# Tuning a Minibinder Against a NodB Homology Domain

The target was a NodB homology domain-containing protein from Paenibacillus sp. AR247, and the binder was a helical miniprotein of 74 residues. Nothing was tested at the bench: all structures and effects on binding came from computation.

Target: MPATNFLIVSTVGNPKHPGLPKLTWTQVKLMHRSGIDFYSHTFDSHAYAYVRPEGKTHDRLEPMLMGPEHNKTTGHVETEQEYIRRVKGDLTRADQILRNEIGNRRDILAFPYGGYTQQVLGLCRNLGIQVVFTVKPGIDGPGQYMGYRVNAGGMDNNPIALVESMKHAESLRGYSKAG

Starting design: SREEAFRLVERLYDAVAAGRLNKYQALEALRIALRVADRYGTDPRAIRFFELVLERSTDAEVRAVAEQYLREMR

The starting design sat on the target mainly through helices 2 and 4. Along helix 2, its Tyr24, Leu27, Glu28 and Arg31 gathered around target Tyr113, while Leu34 and Asp38 met target Arg60. Along helix 4, its Val65, Gln68, Tyr69 and Glu72 followed the target strand carrying Arg60 and Leu61.

Each round made one swap in the parent, meaning the best design so far, and compared the variant with it.

## Round 1: E61D

Binder Glu61, in helix 4, only grazed target Tyr48 and Tyr113. Once E61D was introduced, the binder was predicted to be neither tighter nor weaker. The pose shifted and the shorter Asp61 made no lasting contact, suggesting that those light touches had contributed little. The parent stayed.

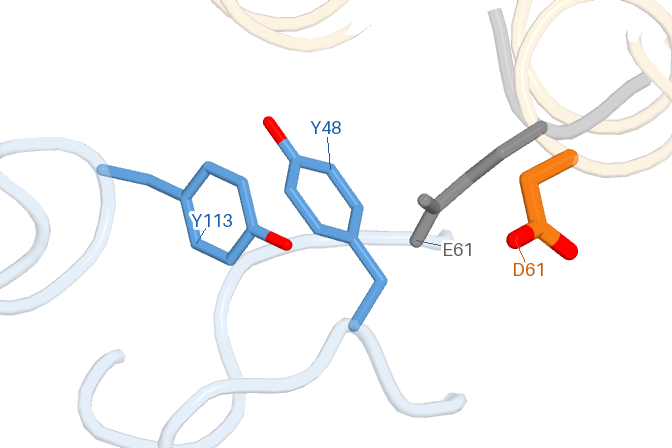
E61D beside target Tyr48 and Tyr113, with the old side chain in gray, the new one in orange and target residues in blue. Each close-up shows one of several predicted models, with close polar atoms joined by dashes; some don't hold up in repeat predictions, and the text doesn't count them.

## Round 2: L27A

Binder Leu27, in helix 2, lay against target Tyr48 and Tyr113, and its backbone hydrogen-bonded to Tyr48. L27A was instructive because it impaired predicted binding. The variant could not be placed reliably and was dropped. Alanine probably left too little hydrophobic surface to cover the aromatic rings.

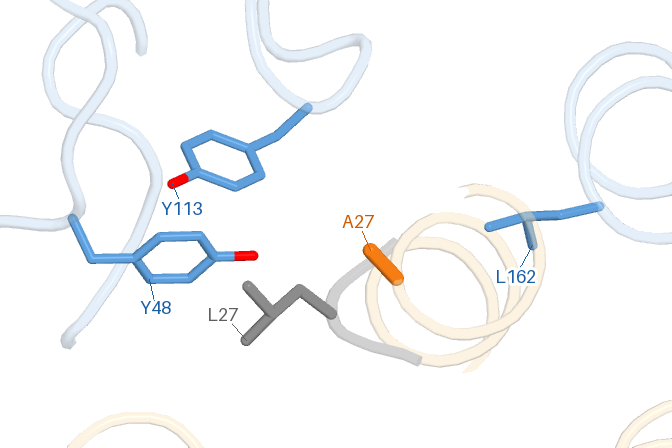
L27A laid onto the parent's pose, with target Tyr48, Tyr113 and Leu162.

## Round 3: V65W

Binder Val65, in helix 4, nestled against target Tyr48 and Leu61. The V65W variant was set against the parent, and its computed binding was inferior. No dependable pose emerged, perhaps because tryptophan's large ring crowded a space suited to valine. The parent was kept.

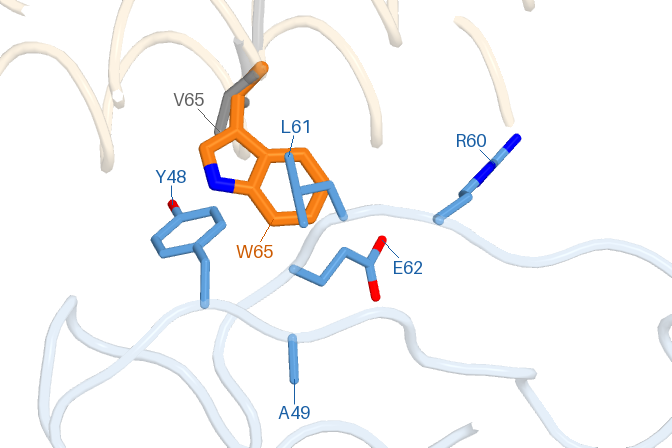
V65W laid onto the parent's pose, with target Tyr48, Arg60, Leu61 and Glu62.

## Round 4: R39N

Binder Arg39, in helix 2, had no regular partner on the target. R39N had essentially no effect on predicted binding and was not adopted. That fitted a position outside the interface, although the variant's pose was uncertain.

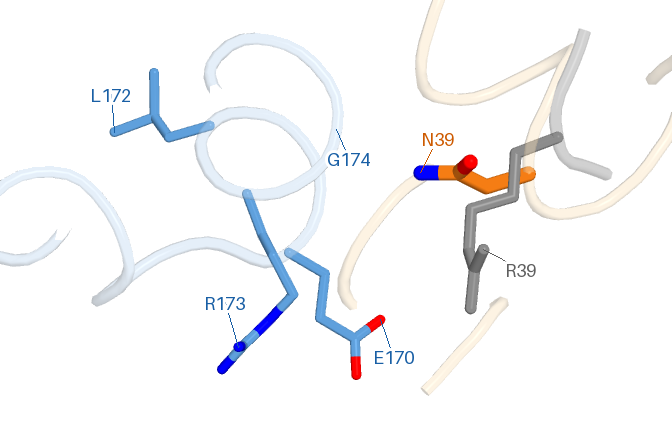
R39N with target Glu170, Leu172, Arg173 and Gly174.

## Round 5: L8F

Binder Leu8, in helix 1, rested on target Leu172. So, L8F versus the parent: they were predicted to bind about the same. With the variant's placement in doubt, there was no telling whether the larger, aromatic side chain kept that hydrophobic contact. Leucine stayed.

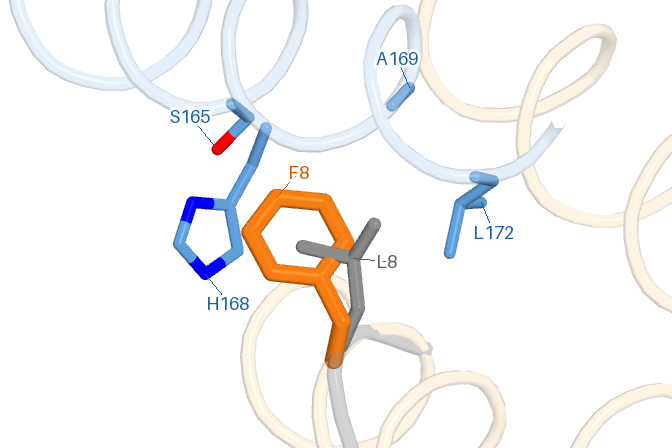
L8F laid onto the parent's pose, with target Ser165, His168, Ala169 and Leu172.

## Round 6: S1G

Binder Ser1, at the N-terminus, did not consistently touch the target. With S1G in place, modelled binding became neither stronger nor weaker. The pose was unreliable, but a free chain end probably had little to lose along with its side chain. The swap was set aside.

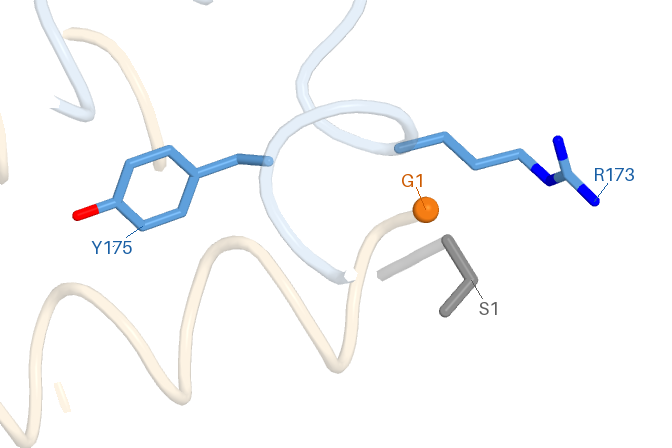
S1G with target Arg173 and Tyr175.

## Round 7: L12M

Binder Leu12, in helix 1, made no stable target contact. L12M left predicted binding where it was. Met12 found no partner either, although the pose moved and binder Leu8 reached target Leu162. That added contact apparently counted for little, and the parent remained.

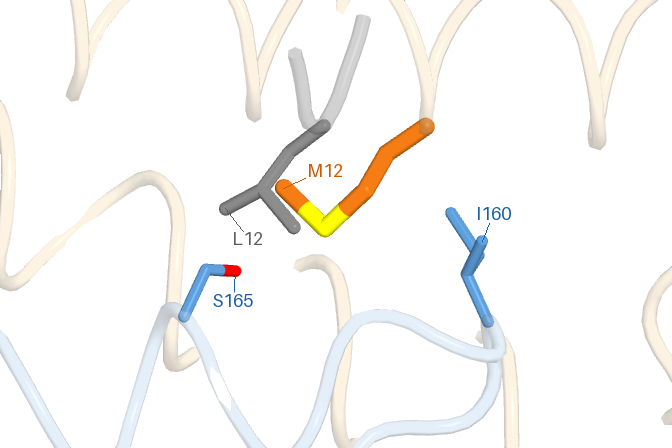
L12M with target Ile160 and Ser165.

## Round 8: Q68E

Binder Gln68, in helix 4, leaned on target Arg60 and Leu61 and hydrogen-bonded to the Leu61 backbone. When the Q68E variant was set against the parent, its predicted binding was far superior, and it became the new parent.

In a shifted pose, Glu68 lay against target Tyr50 and Leu61, without the old hydrogen bond. Binder Arg31 gained a hydrogen bond to target Tyr48, while binder Leu27 lost its own. Binder Glu61 settled against target Tyr113 and hydrogen-bonded to it. Glutamate is about the size of glutamine but negatively charged, which may have suited the neighborhood of target Arg60. No salt bridge formed between them, however, so the gain could also have come from the wider rearrangement.

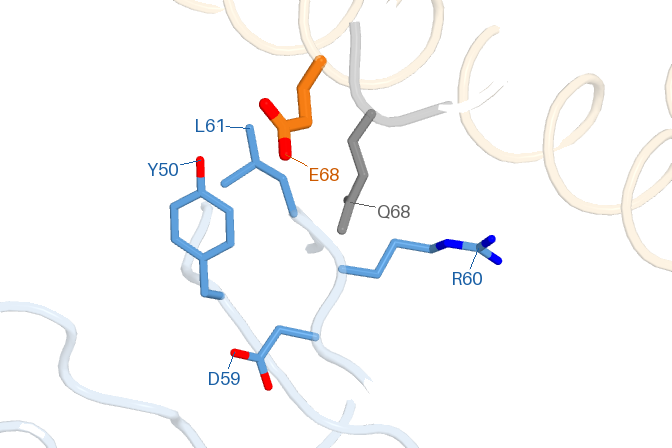
Q68E with target Tyr50, Asp59, Arg60 and Leu61.

## Round 9: A26R

Binder Ala26, in helix 2, did not engage the target. A26R made no appreciable difference to computed binding and was not kept. Arg26 also stayed clear. The pose shifted, restoring binder Leu27's backbone hydrogen bond to target Tyr48 while binder Arg31, Arg35 and Glu61 lost polar contacts, changes that may have balanced out.

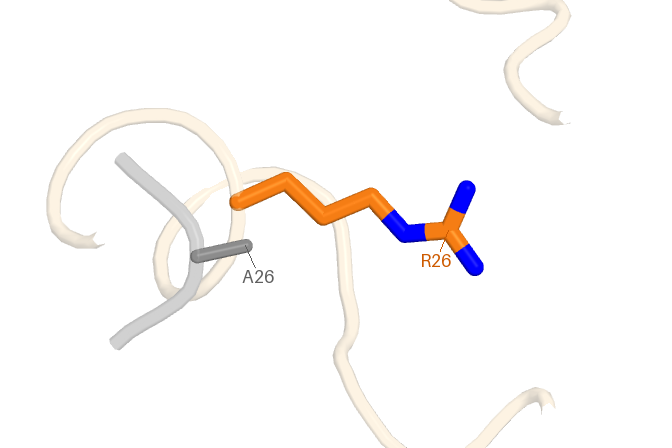
A26R, with no target residue close enough to draw.

## Round 10: E72H

Binder Glu72, in helix 4, formed a salt bridge with target Arg60. So, E72H versus the parent: the variant was predicted to bind far more weakly. It had no trustworthy pose and was discarded. Histidine, mostly uncharged at neutral pH, presumably could not replace a carboxylate as arginine's partner.

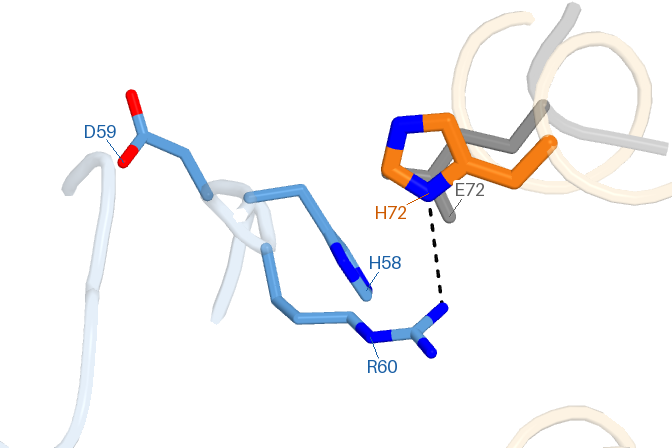
E72H with target His58, Asp59 and Arg60.

## Round 11: R11I

Binder Arg11, in helix 1, sat near another positive charge, target Lys167. Once R11I was introduced, the design became a weaker binder in the model, so arginine stayed. The pose shifted and Ile11 held no contact. Removing a repulsion might have been expected to help, and the contacts did not explain the loss.

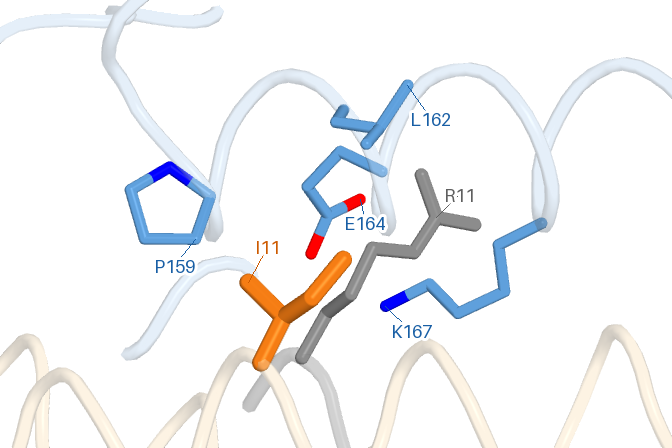
R11I with target Pro159, Leu162, Glu164 and Lys167.

## Round 12: Y69F

Binder Tyr69, in helix 4, touched target Leu61 and hydrogen-bonded to its backbone. Y69F was worth a look because it severely impaired predicted binding. The variant found no convincing pose and was dropped. Phenylalanine lacks only tyrosine's hydroxyl, so that group's hydrogen bond was probably an important anchor.

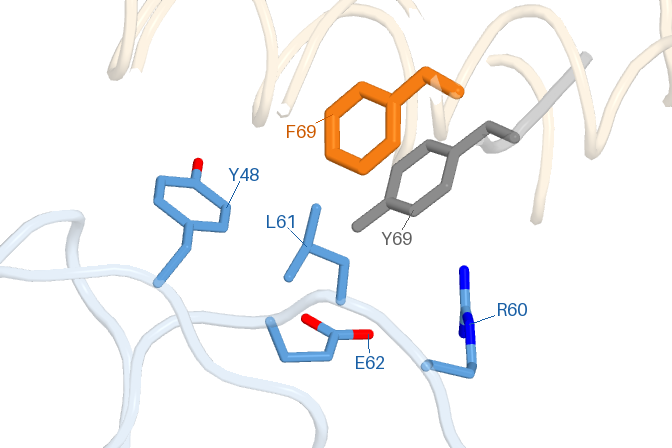
Y69F with target Tyr48, Arg60, Leu61 and Glu62.

## Round 13: D38Q

Binder Asp38, in helix 2, was salt-bridged to target Arg60. The D38Q variant was compared with the parent, and its modelled binding was far inferior. Its position on the target was unresolved. Glutamine is both neutral and longer, and either change could have disrupted the pairing. Aspartate was retained.

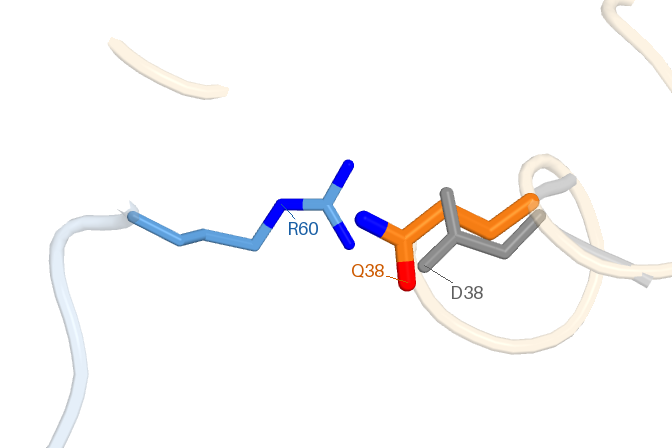
D38Q laid onto the parent's pose, with target Arg60.

## Round 14: D38E

The next swap lengthened binder Asp38, the partner of target Arg60, while preserving its charge. D38E weakened predicted binding, though less than D38Q had, and the parent stayed.

Glu38 kept the salt bridge, but the pose moved. Binder Leu27 regained its hydrogen bond to target Tyr48, and binder Glu28 met target Tyr113. Binder Arg31 replaced Arg35 as the partner of target Glu62 and lost its bond to Tyr48, while binder Glu61 lost its bond to Tyr113. Together, the two swaps suggested that position 38 needed both negative charge and short reach.

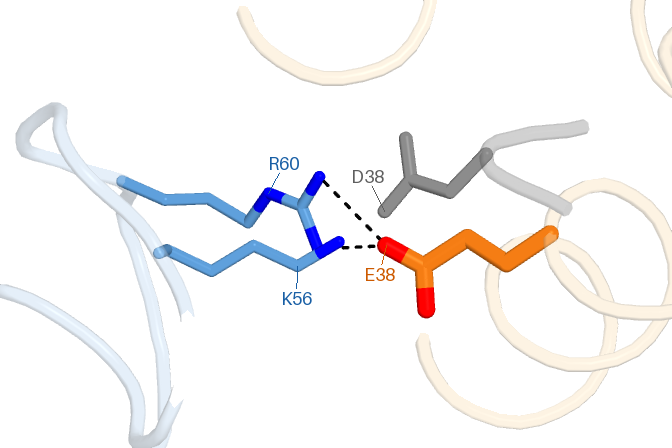
D38E with target Lys56 and Arg60.

## Round 15: R31N

Binder Arg31, in helix 2, lay against target Pro63 and Met66 and hydrogen-bonded to target Tyr48 and the Tyr113 backbone. So, R31N versus the parent: the variant was predicted to bind far more tightly, and it was adopted.

Asn31 gave up Met66 but kept Pro63 and the bond to the Tyr113 backbone, and now bonded to Tyr48 through its own backbone. As the pose adjusted, binder Tyr24 reached target Leu20, binder Leu27 recovered its bond to Tyr48, and binder Glu28 contacted Tyr113, which binder Glu61 released. The compact amide probably let helix 2 seat better while still supplying a hydrogen bond.

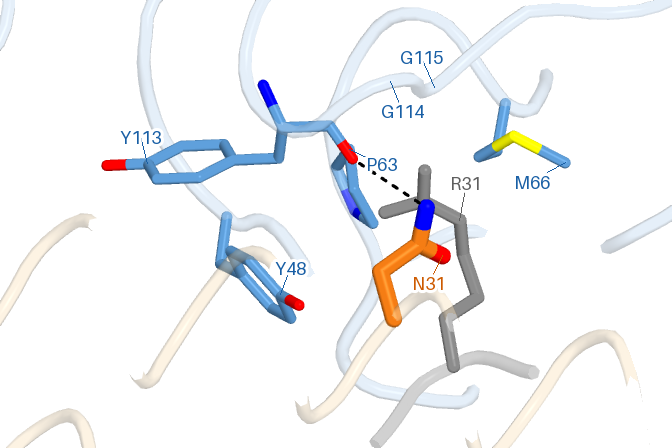
R31N with target Tyr48, Pro63, Met66, Tyr113, Gly114 and Gly115.

## What this target wants

The best design carried Q68E and R31N. It was predicted to bind far better than the start, with a confidently modelled interface.

Final design: SREEAFRLVERLYDAVAAGRLNKYQALEALNIALRVADRYGTDPRAIRFFELVLERSTDAEVRAVAEEYLREMR

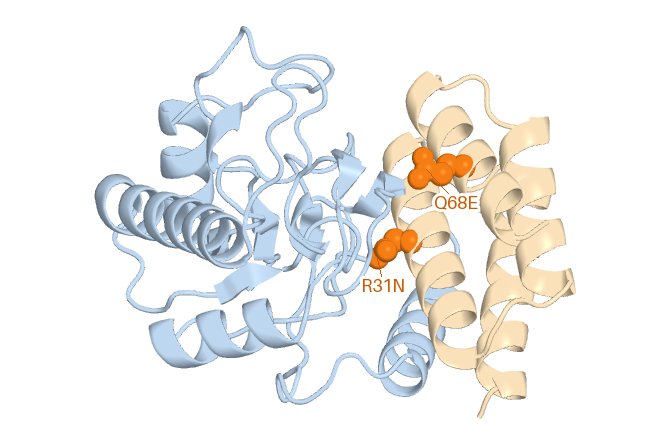
The final complex, with the target in pale blue, the binder in pale orange and the changed side chains as orange spheres.

The predictions favored acidic side chains around target Arg60: a short aspartate at binder position 38 and glutamate at 72, both forming salt bridges. They also favored glutamate at 68, which in the final pose touched Arg60 and joined the binder's Tyr69 in hydrogen-bonding to the target's Leu61 backbone.

Around target Tyr48 and Tyr113, they favored a close fit, with leucine at binder position 27, a small hydrophobic valine at 65 and a compact, polar asparagine at 31. Binder Tyr24, Glu28, Leu34 and Arg35 completed the interface but were never swapped.

The changes to avoid, by these predictions, were removing the charge at 38 or 72, lengthening 38, deleting the hydroxyl at 69, trimming 27 to alanine, crowding 65 with tryptophan and replacing Arg11 with isoleucine. Swaps at binder positions with little or no target contact offered no predicted gain.